# Nanobody mutations at the surface of an eL8/eL30/eS12/Gadd45 domain

A lysine on an exposed helix stands at the centre of this site, where all three complementarity-determining regions (CDRs) of the starting nanobody meet. It belongs to the target, a ribosomal protein eL8/eL30/eS12/Gadd45 domain-containing protein from the FCB group. All structures and outcomes here are computed predictions about the interface, and no experiment supports them.

Target sequence: MALLGIARRAGAVASGTGSTRRALKEGRARLVLFAQDASETQRDKVMKLLVHGRTPRAIVGTREALGLAVGSAPVSAVAVTDKELAKELIARLAVKSAIPVANGSRR

Starting nanobody: QVQLVETGGGSVQAGDSLTLSCAASERNLDDYVMGWYRQVPGKEREPVAALVVSSGTANYADSVEGRFTISRDNAKNTMYLRMSSLKPEDTAVYYCAAYDVYSPDLQLPYWGQGTQVTVSS

Computed backbone of the complex, before any changes:
């Protein structure tokens, strides 16, 4: 979560459903994070822009936790718009078990 | 598709060191986050360490921080896990993993076959 605050201060975060949708439409989104308690309606608005793209996405934390991390009110989604910061976040989320992995890669 | 091959597992005594290697088939891994997971029978795979390939930035699970080091060889497509001060609870199958940051499904990284590490007291 601290890295998300750094990304916000660097101007590399679009906070909230509307800003996330704009970042996706403009091709600026490099990682999309959803709150686990986001409403289905809010999540679907963003997911519609993701289904045919390659932008990675994950469910992390609550709306309150995401808002706190980016210095705002609770939010249902954020977009990270810098590729290198997105990679750093993915690595940190992985080691904190925030992205559950499927067992094996069997065909 | 990235193919990953782990080597370097084996049996050691508590307090010993061991280095695992992960060779990758993909020539350019700059858009990947690579990592190590481990699995004890009957439990889910747990993360150990992750490396942002482009920057060389390393991240560690709390249980191994200060004892394990993840790195890569810039001249080879090989990632390493140096394990020091090994404990019996480090006994597991260790898996190399790779996340393509342009893949929508972060829950399905590429996996290697695994290498056994056994630490005896």
């Amino acid at each position: 979560m601290a890295l998300l605050g750094i990304a916000r201060r660097a101007g590399a975060v679009a906070s909230g459903t509307g800003s996330t949708r704009r970042a996706l439409k403009e091709g600026r989104a490099r990682l999309v994070l959803f709150a686990q308690d986001a409403s289905e309606t809010q999540r679907d608005k963003v997911m519609k822009l993701l289904v045919h793209g390659r932008t990675p996405r994950a469910i992390v934390g609550t709306r309150e936790a995401l808002g706190l991390a980016v210095g705002s009110a609770p939010v249902s989604a954020v977009a990270v718009t810098d590729k290198e910061l997105a990679k750093e976040l993915i690595a940190r989320l992985a080691v904190k078990s925030a992205i559950p992995v499927a067992n094996g890669s069997r065909r | 598709q990235v193919q990953l091959v782990e080597t370097g597992g084996g049996s050691v005594q508590a307090g010993d060191s061991l280095t695992l290697s992960c060779a990758a088939s993909e020539r350019n891994l700059d858009d990947y986050v690579m990592g190590w997971y481990r699995q004890v029978p009957g439990k889910e795979r747990e993360p150990v360490a992750a490396l942002v390939v482009s920057s060389g930035t390393a991240n560690y699970a709390d249980s191994v921080e200060g004892r394990f080091t993840i790195s890569r060889d810039n001249a080879k497509n090989t990632m390493y896990l140096r394990m020091s001060s090994l404990k019996p609870e480090d006994t597991a199958v260790y898996y190399c993993a790779a996340y393509d940051v342009y893949s929508p499904d972060l829950q399905l990284p590429y996996w290697g076959q695994g290498t056994q590490v056994t630490v005896s007291s």

Numbering is sequential along each chain and follows no antibody scheme. Mutations are always in the binder, and each trial is compared with the parent, the best design up to that point.

## 1. S55P + L106P

S55 in CDR2 hydrogen-bonds to target E88, while L106 in CDR3 rests against target P56, I90 and I99. The double mutant underperforms in silico. It cannot be placed reliably on the target, so its contacts are unknown. Proline may distort either loop or remove useful contacts, but the effects of the two mutations cannot be separated.

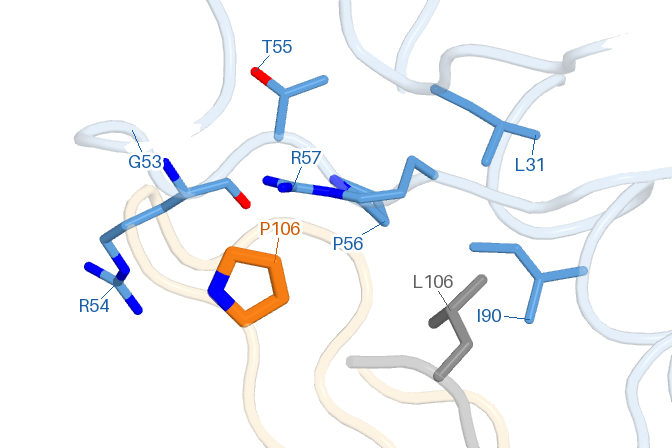
L106P laid onto the parent's pose near target R54, P56 and I90, with the old side chain gray, the new one orange and target residues blue. Dashes in these pictures mark polar contacts in a single prediction; a bond that most other predictions lack is treated as absent in the text.

## 2. Q107G

Q107 in CDR3 shares a backbone-to-backbone hydrogen bond with target A102. Replacing it with glycine is expected to reduce affinity. The bond disappears, and G107 only grazes target R54. Glycine has the backbone groups needed for this pairing, so the loss suggests that a side chain helps hold the loop in register.

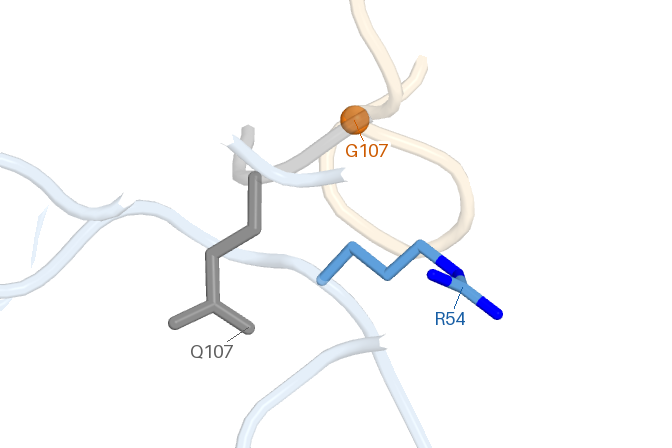
Q107G near target R54, with the parent laid onto the new pose.

## 3. D30T + V52L

The backbone of D30 in CDR1 hydrogen-bonds to target K87, and V52 in CDR2 lies against target K87 and E88. The variant is far inferior by the score, and no dependable binding geometry emerges. Leucine might crowd the helix, although the CDR1 mutation could equally be responsible.

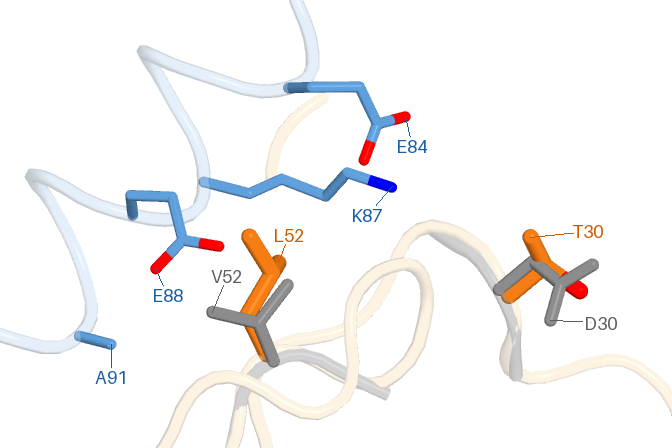
V52L and D30T laid onto the parent's pose beside target E84, K87, E88 and A91.

## 4. S54F

S54 in CDR2 forms hydrogen bonds with target E84 and K87. Phenylalanine here is predicted to be deleterious. The variant's placement is uncertain, but a phenyl ring cannot reproduce the bonds of a hydroxyl and probably suits this charged patch poorly.

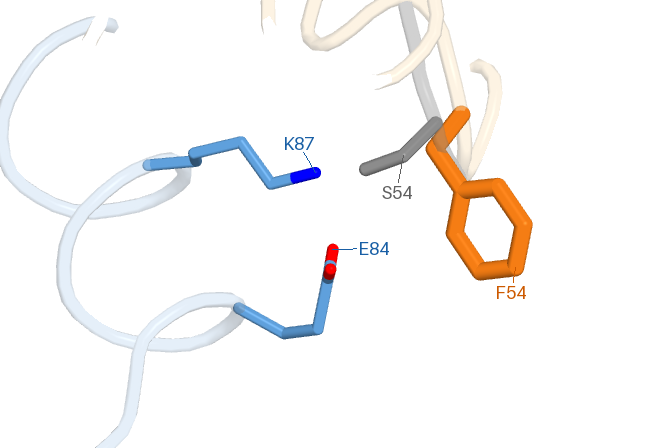
S54F beside target E84 and K87.

## 5. Y102N

Y102 in CDR3 uses its backbone to hydrogen-bond to target R54. The asparagine variant outperforms the parent in silico and is carried forward. N102 keeps that bond and adds one to target K83, suggesting that a short polar side chain is better placed to meet the lysine. The gain comes despite the loss of contacts from binder S55 to target E88 and from binder N59 to target R92.

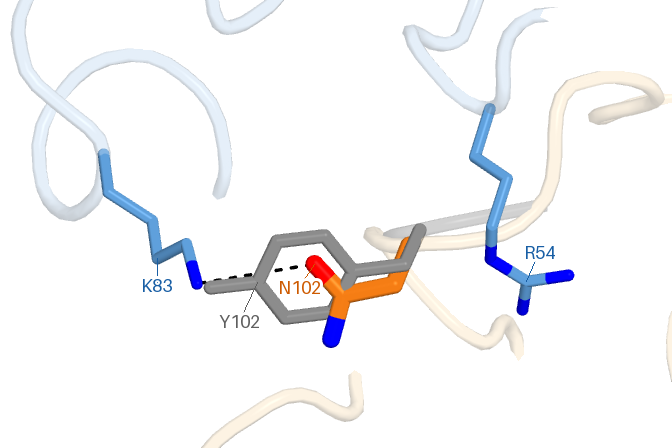
Y102N with target R54 and K83.

## 6. P104I

P104 in CDR3 leans on target R54 and pairs with the backbone of target R57. Isoleucine is expected to reduce affinity. It retains the R54 packing but loses the backbone pairing, and the return of the binder S55 and N59 contacts does not compensate. The proline ring may help shape this part of the loop.

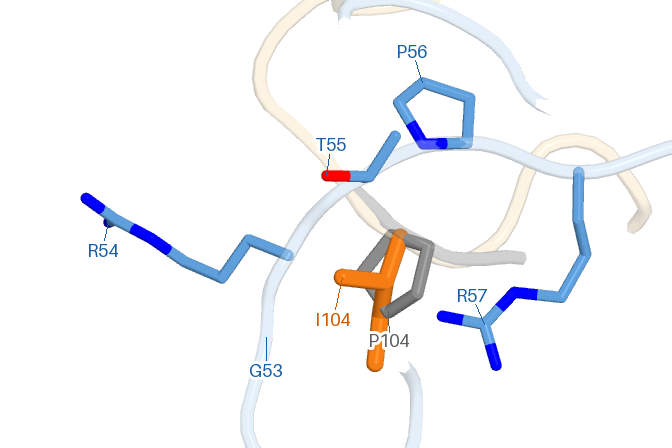
P104I alongside target G53 to R57.

## 7. P104D

Aspartate now replaces the same proline, which contacts target R54 and R57. This variant is inferior by the score. Despite the nearby arginines, D104 finds no stable partner. Binder N102 also loses its bond to target R54, and binder Y99 and L106 part from target A94 and I99, respectively. These scattered losses are consistent with a structural role for the proline.

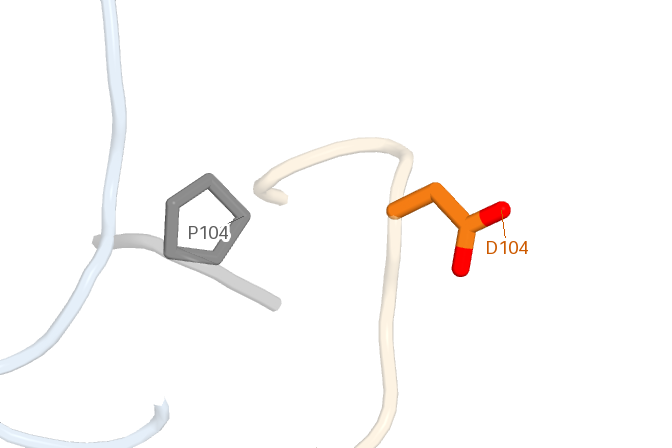
P104D with the parent laid onto the new pose and no target residue close enough to draw.

## 8. S54W

Tryptophan replaces the CDR2 serine that bridges target E84 and K87. The mutation is predicted to be strongly deleterious, and the complex cannot be modelled with confidence. Together with S54F, this suggests that large aromatic groups are ill suited to a position where a small hydroxyl reaches both charged residues.

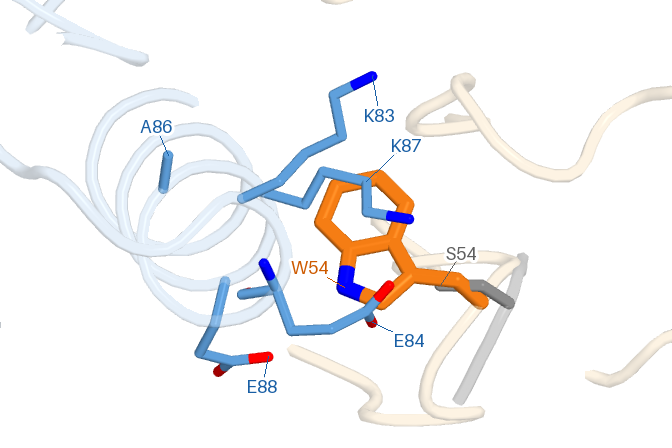
S54W laid onto the parent's pose near target K83, E84, K87 and E88.

## 9. T57S + V101T

In the parent, T57 in CDR2 sits against target E88, and binder V101 in CDR3 against target K87 and I90. The pair of mutations is expected to enhance affinity, and both are retained. S57 hydrogen-bonds to E88. T101 preserves the packing of valine while bonding to target K83 through backbone and side chain, although binder D31 loses its salt bridge to that lysine. Threonine plausibly helps by adding polarity with little change in shape, but neither mutation is tested alone.

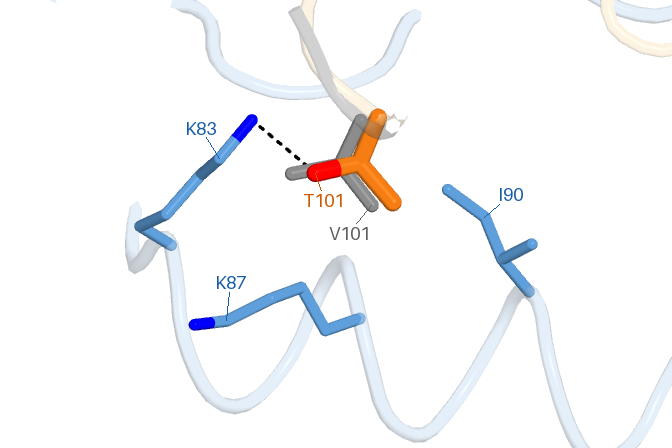
V101T with target K83, K87 and I90.

## 10. Y99F + N102D

Within CDR3, Y99 contacts target A94 and V101, and N102 bonds to target R54 and K83. The combination is predicted to be neutral, so the parent stays. F99 keeps only the contact with target V101. D102 preserves the R54 bond and forms a salt bridge with K83, while binder W111 gains a bond to the backbone of target A102. Either both mutations are tolerated or their effects cancel.

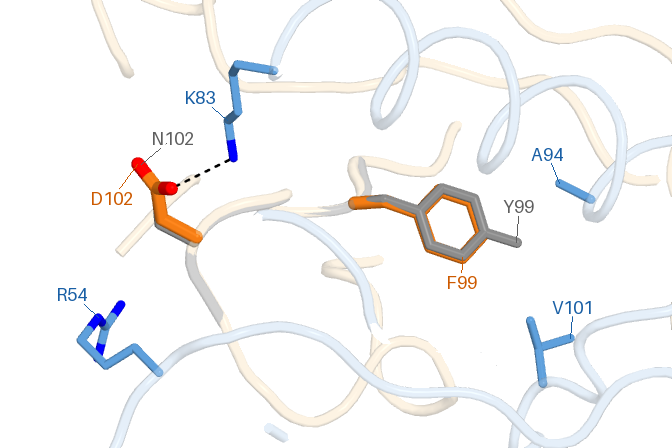
N102D and Y99F with target R54, K83, A94 and V101.

## 11. N102R

Arginine replaces the asparagine that links CDR3 to target R54 and K83. The variant underperforms in silico. Its backbone bond to R54 survives, but neither R102 nor binder T101 bonds to K83, which pairs again with binder D31. A long, positive side chain probably disfavors the lysine's approach to CDR3.

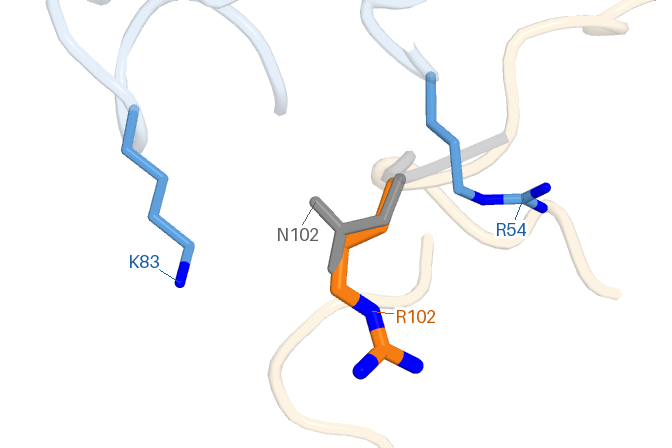
N102R with target R54 and K83.

## 12. Y99I

Isoleucine replaces the CDR3 tyrosine that lies against target A94 and V101. The variant is superior by the score and becomes the parent. Binder I99 makes only glancing contact with target I90 and A94, which does not explain the gain. Elsewhere, binder Q107 acquires a hydrogen bond to the backbone of target P100, and binder V33 loses contact with target K87. Removing the ring may let neighboring residues settle differently.

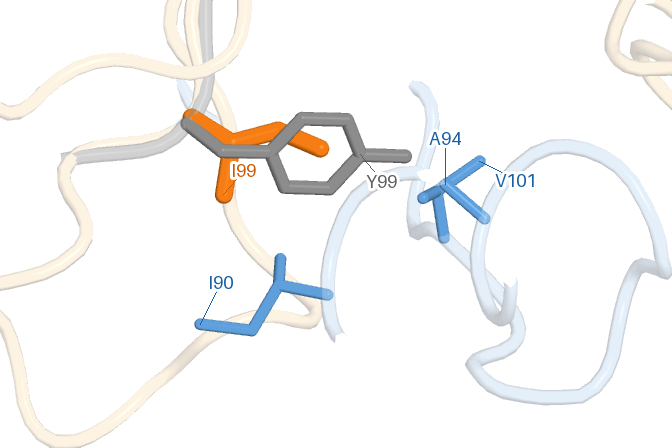
Y99I with target I90, A94 and V101.

## 13. T101L + N102S

Both CDR3 residues hydrogen-bond to target K83. T101 also touches target K87 and I90, and N102 bonds to target R54. Replacing them together is expected to reduce affinity sharply. L101 lies against target A86, K87 and I90 and makes a backbone bond to target R30, while S102 scarcely reaches K83. Losing the pair's bonds to K83 and R54, along with other CDR3 contacts, probably outweighs the new packing, though each mutation's share is unknown.

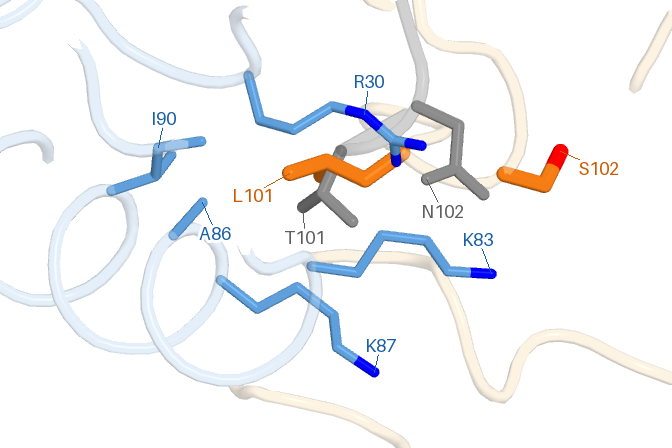
T101L and N102S near target R30, K83, A86, K87 and I90, with the parent laid onto the new pose.

## 14. S55R + S103Y

S55 in CDR2 only brushes target E84, and S103 in CDR3 is similarly marginal against target R54 and P56. The variant is comparable to the parent in silico and is not kept. R55 forms a salt bridge with E84, Y103 remains peripheral, and binder P104 regains its backbone bond to target R57. The added contacts bring no clear benefit, perhaps because exposed polar groups interact just as well with water.

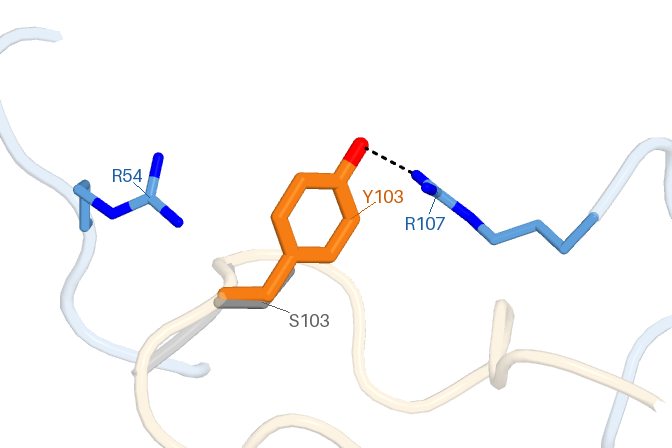
S103Y with target R54 and R107.

## 15. P109F

P109, late in CDR3, rests on target V101. Phenylalanine is predicted to be deleterious. Although larger, it merely skims target P100 and V101, and binder Q107 loses its hydrogen bonds to target P100 and A102. Proline may be positioning CDR3 along this target loop.

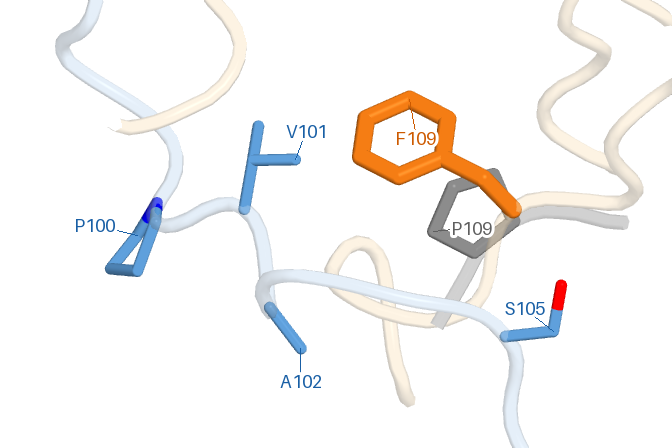
P109F with target P100, V101, A102 and S105.

## 16. Q107I

Q107 lies against target P100, hydrogen-bonds to its backbone, and pairs main chain to main chain with target A102. The isoleucine variant is inferior by the score. I107 preserves both the packing and the A102 pairing, so the missing side-chain bond to P100 is the likely cost.

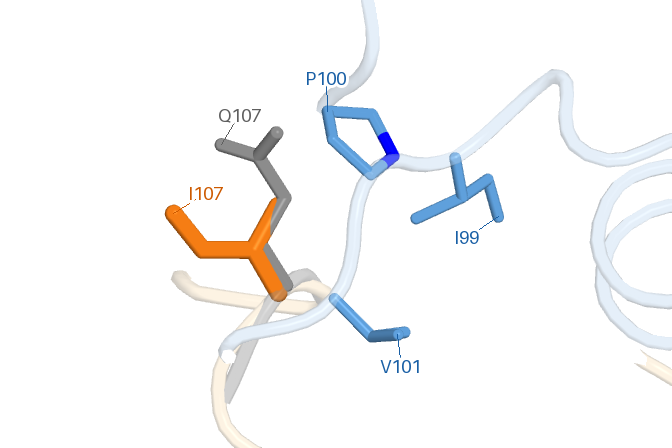
Q107I with target I99, P100 and V101.

## 17. S54E + P104W

S54 in CDR2 bonds to target E84 and K87, and P104 in CDR3 contacts target R54. The double mutant underperforms by a wide margin in silico. E54 forms a salt bridge with K87 but brings its negative charge close to E84. W104 covers target R54 and R57 and bonds to the R54 backbone, while binder T101 and N102 lose their bonds to target K83. Charge repulsion and a displaced CDR3 are both plausible causes.

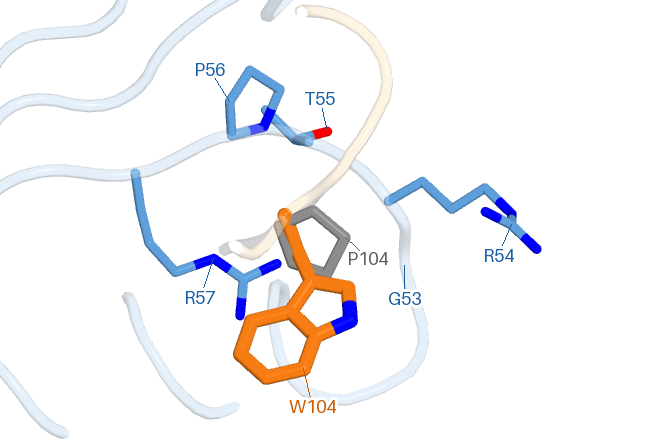
P104W alongside target G53 to R57.

## The resulting design and the target's preferences

The best design is the variant from trial 12, carrying T57S + Y99I + V101T + Y102N. It far outperforms the starting nanobody in silico, and its interface is predicted with confidence.

Final nanobody: QVQLVETGGGSVQAGDSLTLSCAASERNLDDYVMGWYRQVPGKEREPVAALVVSSGSANYADSVEGRFTISRDNAKNTMYLRMSSLKPEDTAVYYCAAIDTNSPDLQLPYWGQGTQVTVSS

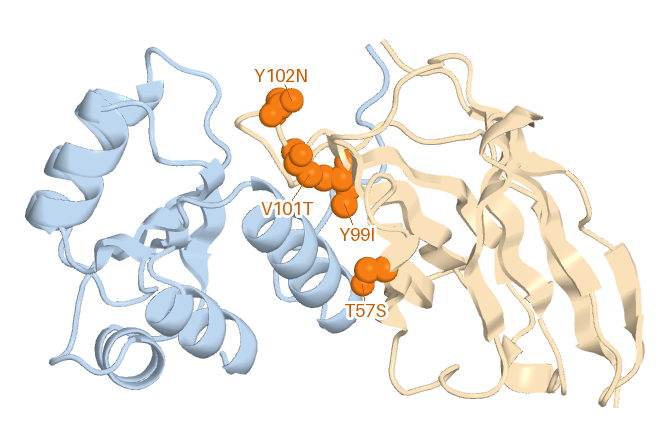
The final complex, with the target pale blue, the binder pale orange and side chains that differ from the start shown as orange spheres.

The predictions favor compact polar side chains facing the charged part of the target helix. Binder T101 and N102 engage target K83, binder S54 bridges target E84 and K87, and binder S57 meets target E88. Aspartate also appears acceptable at binder position 102, at least alongside Y99F.

Nonpolar contacts adjoin this network. Binder V33, P47, A50 and L106 cover the helix face formed by target I90, A91, A94 and V95, while binder Y37, P109 and W111 surround target V101. Of these binder residues, only L106 and P109 are varied. Within CDR3, the predictions also favor isoleucine over tyrosine at 99, proline at 104 and 109, and glutamine at 107, where it can bond to the target backbone.

The same predictions argue against aromatic bulk at binder position 54, arginine at 102, and replacement of either CDR3 proline. Extra packing or a new salt bridge is not expected to improve affinity when it comes at the expense of the CDR3 hydrogen bonds to target K83.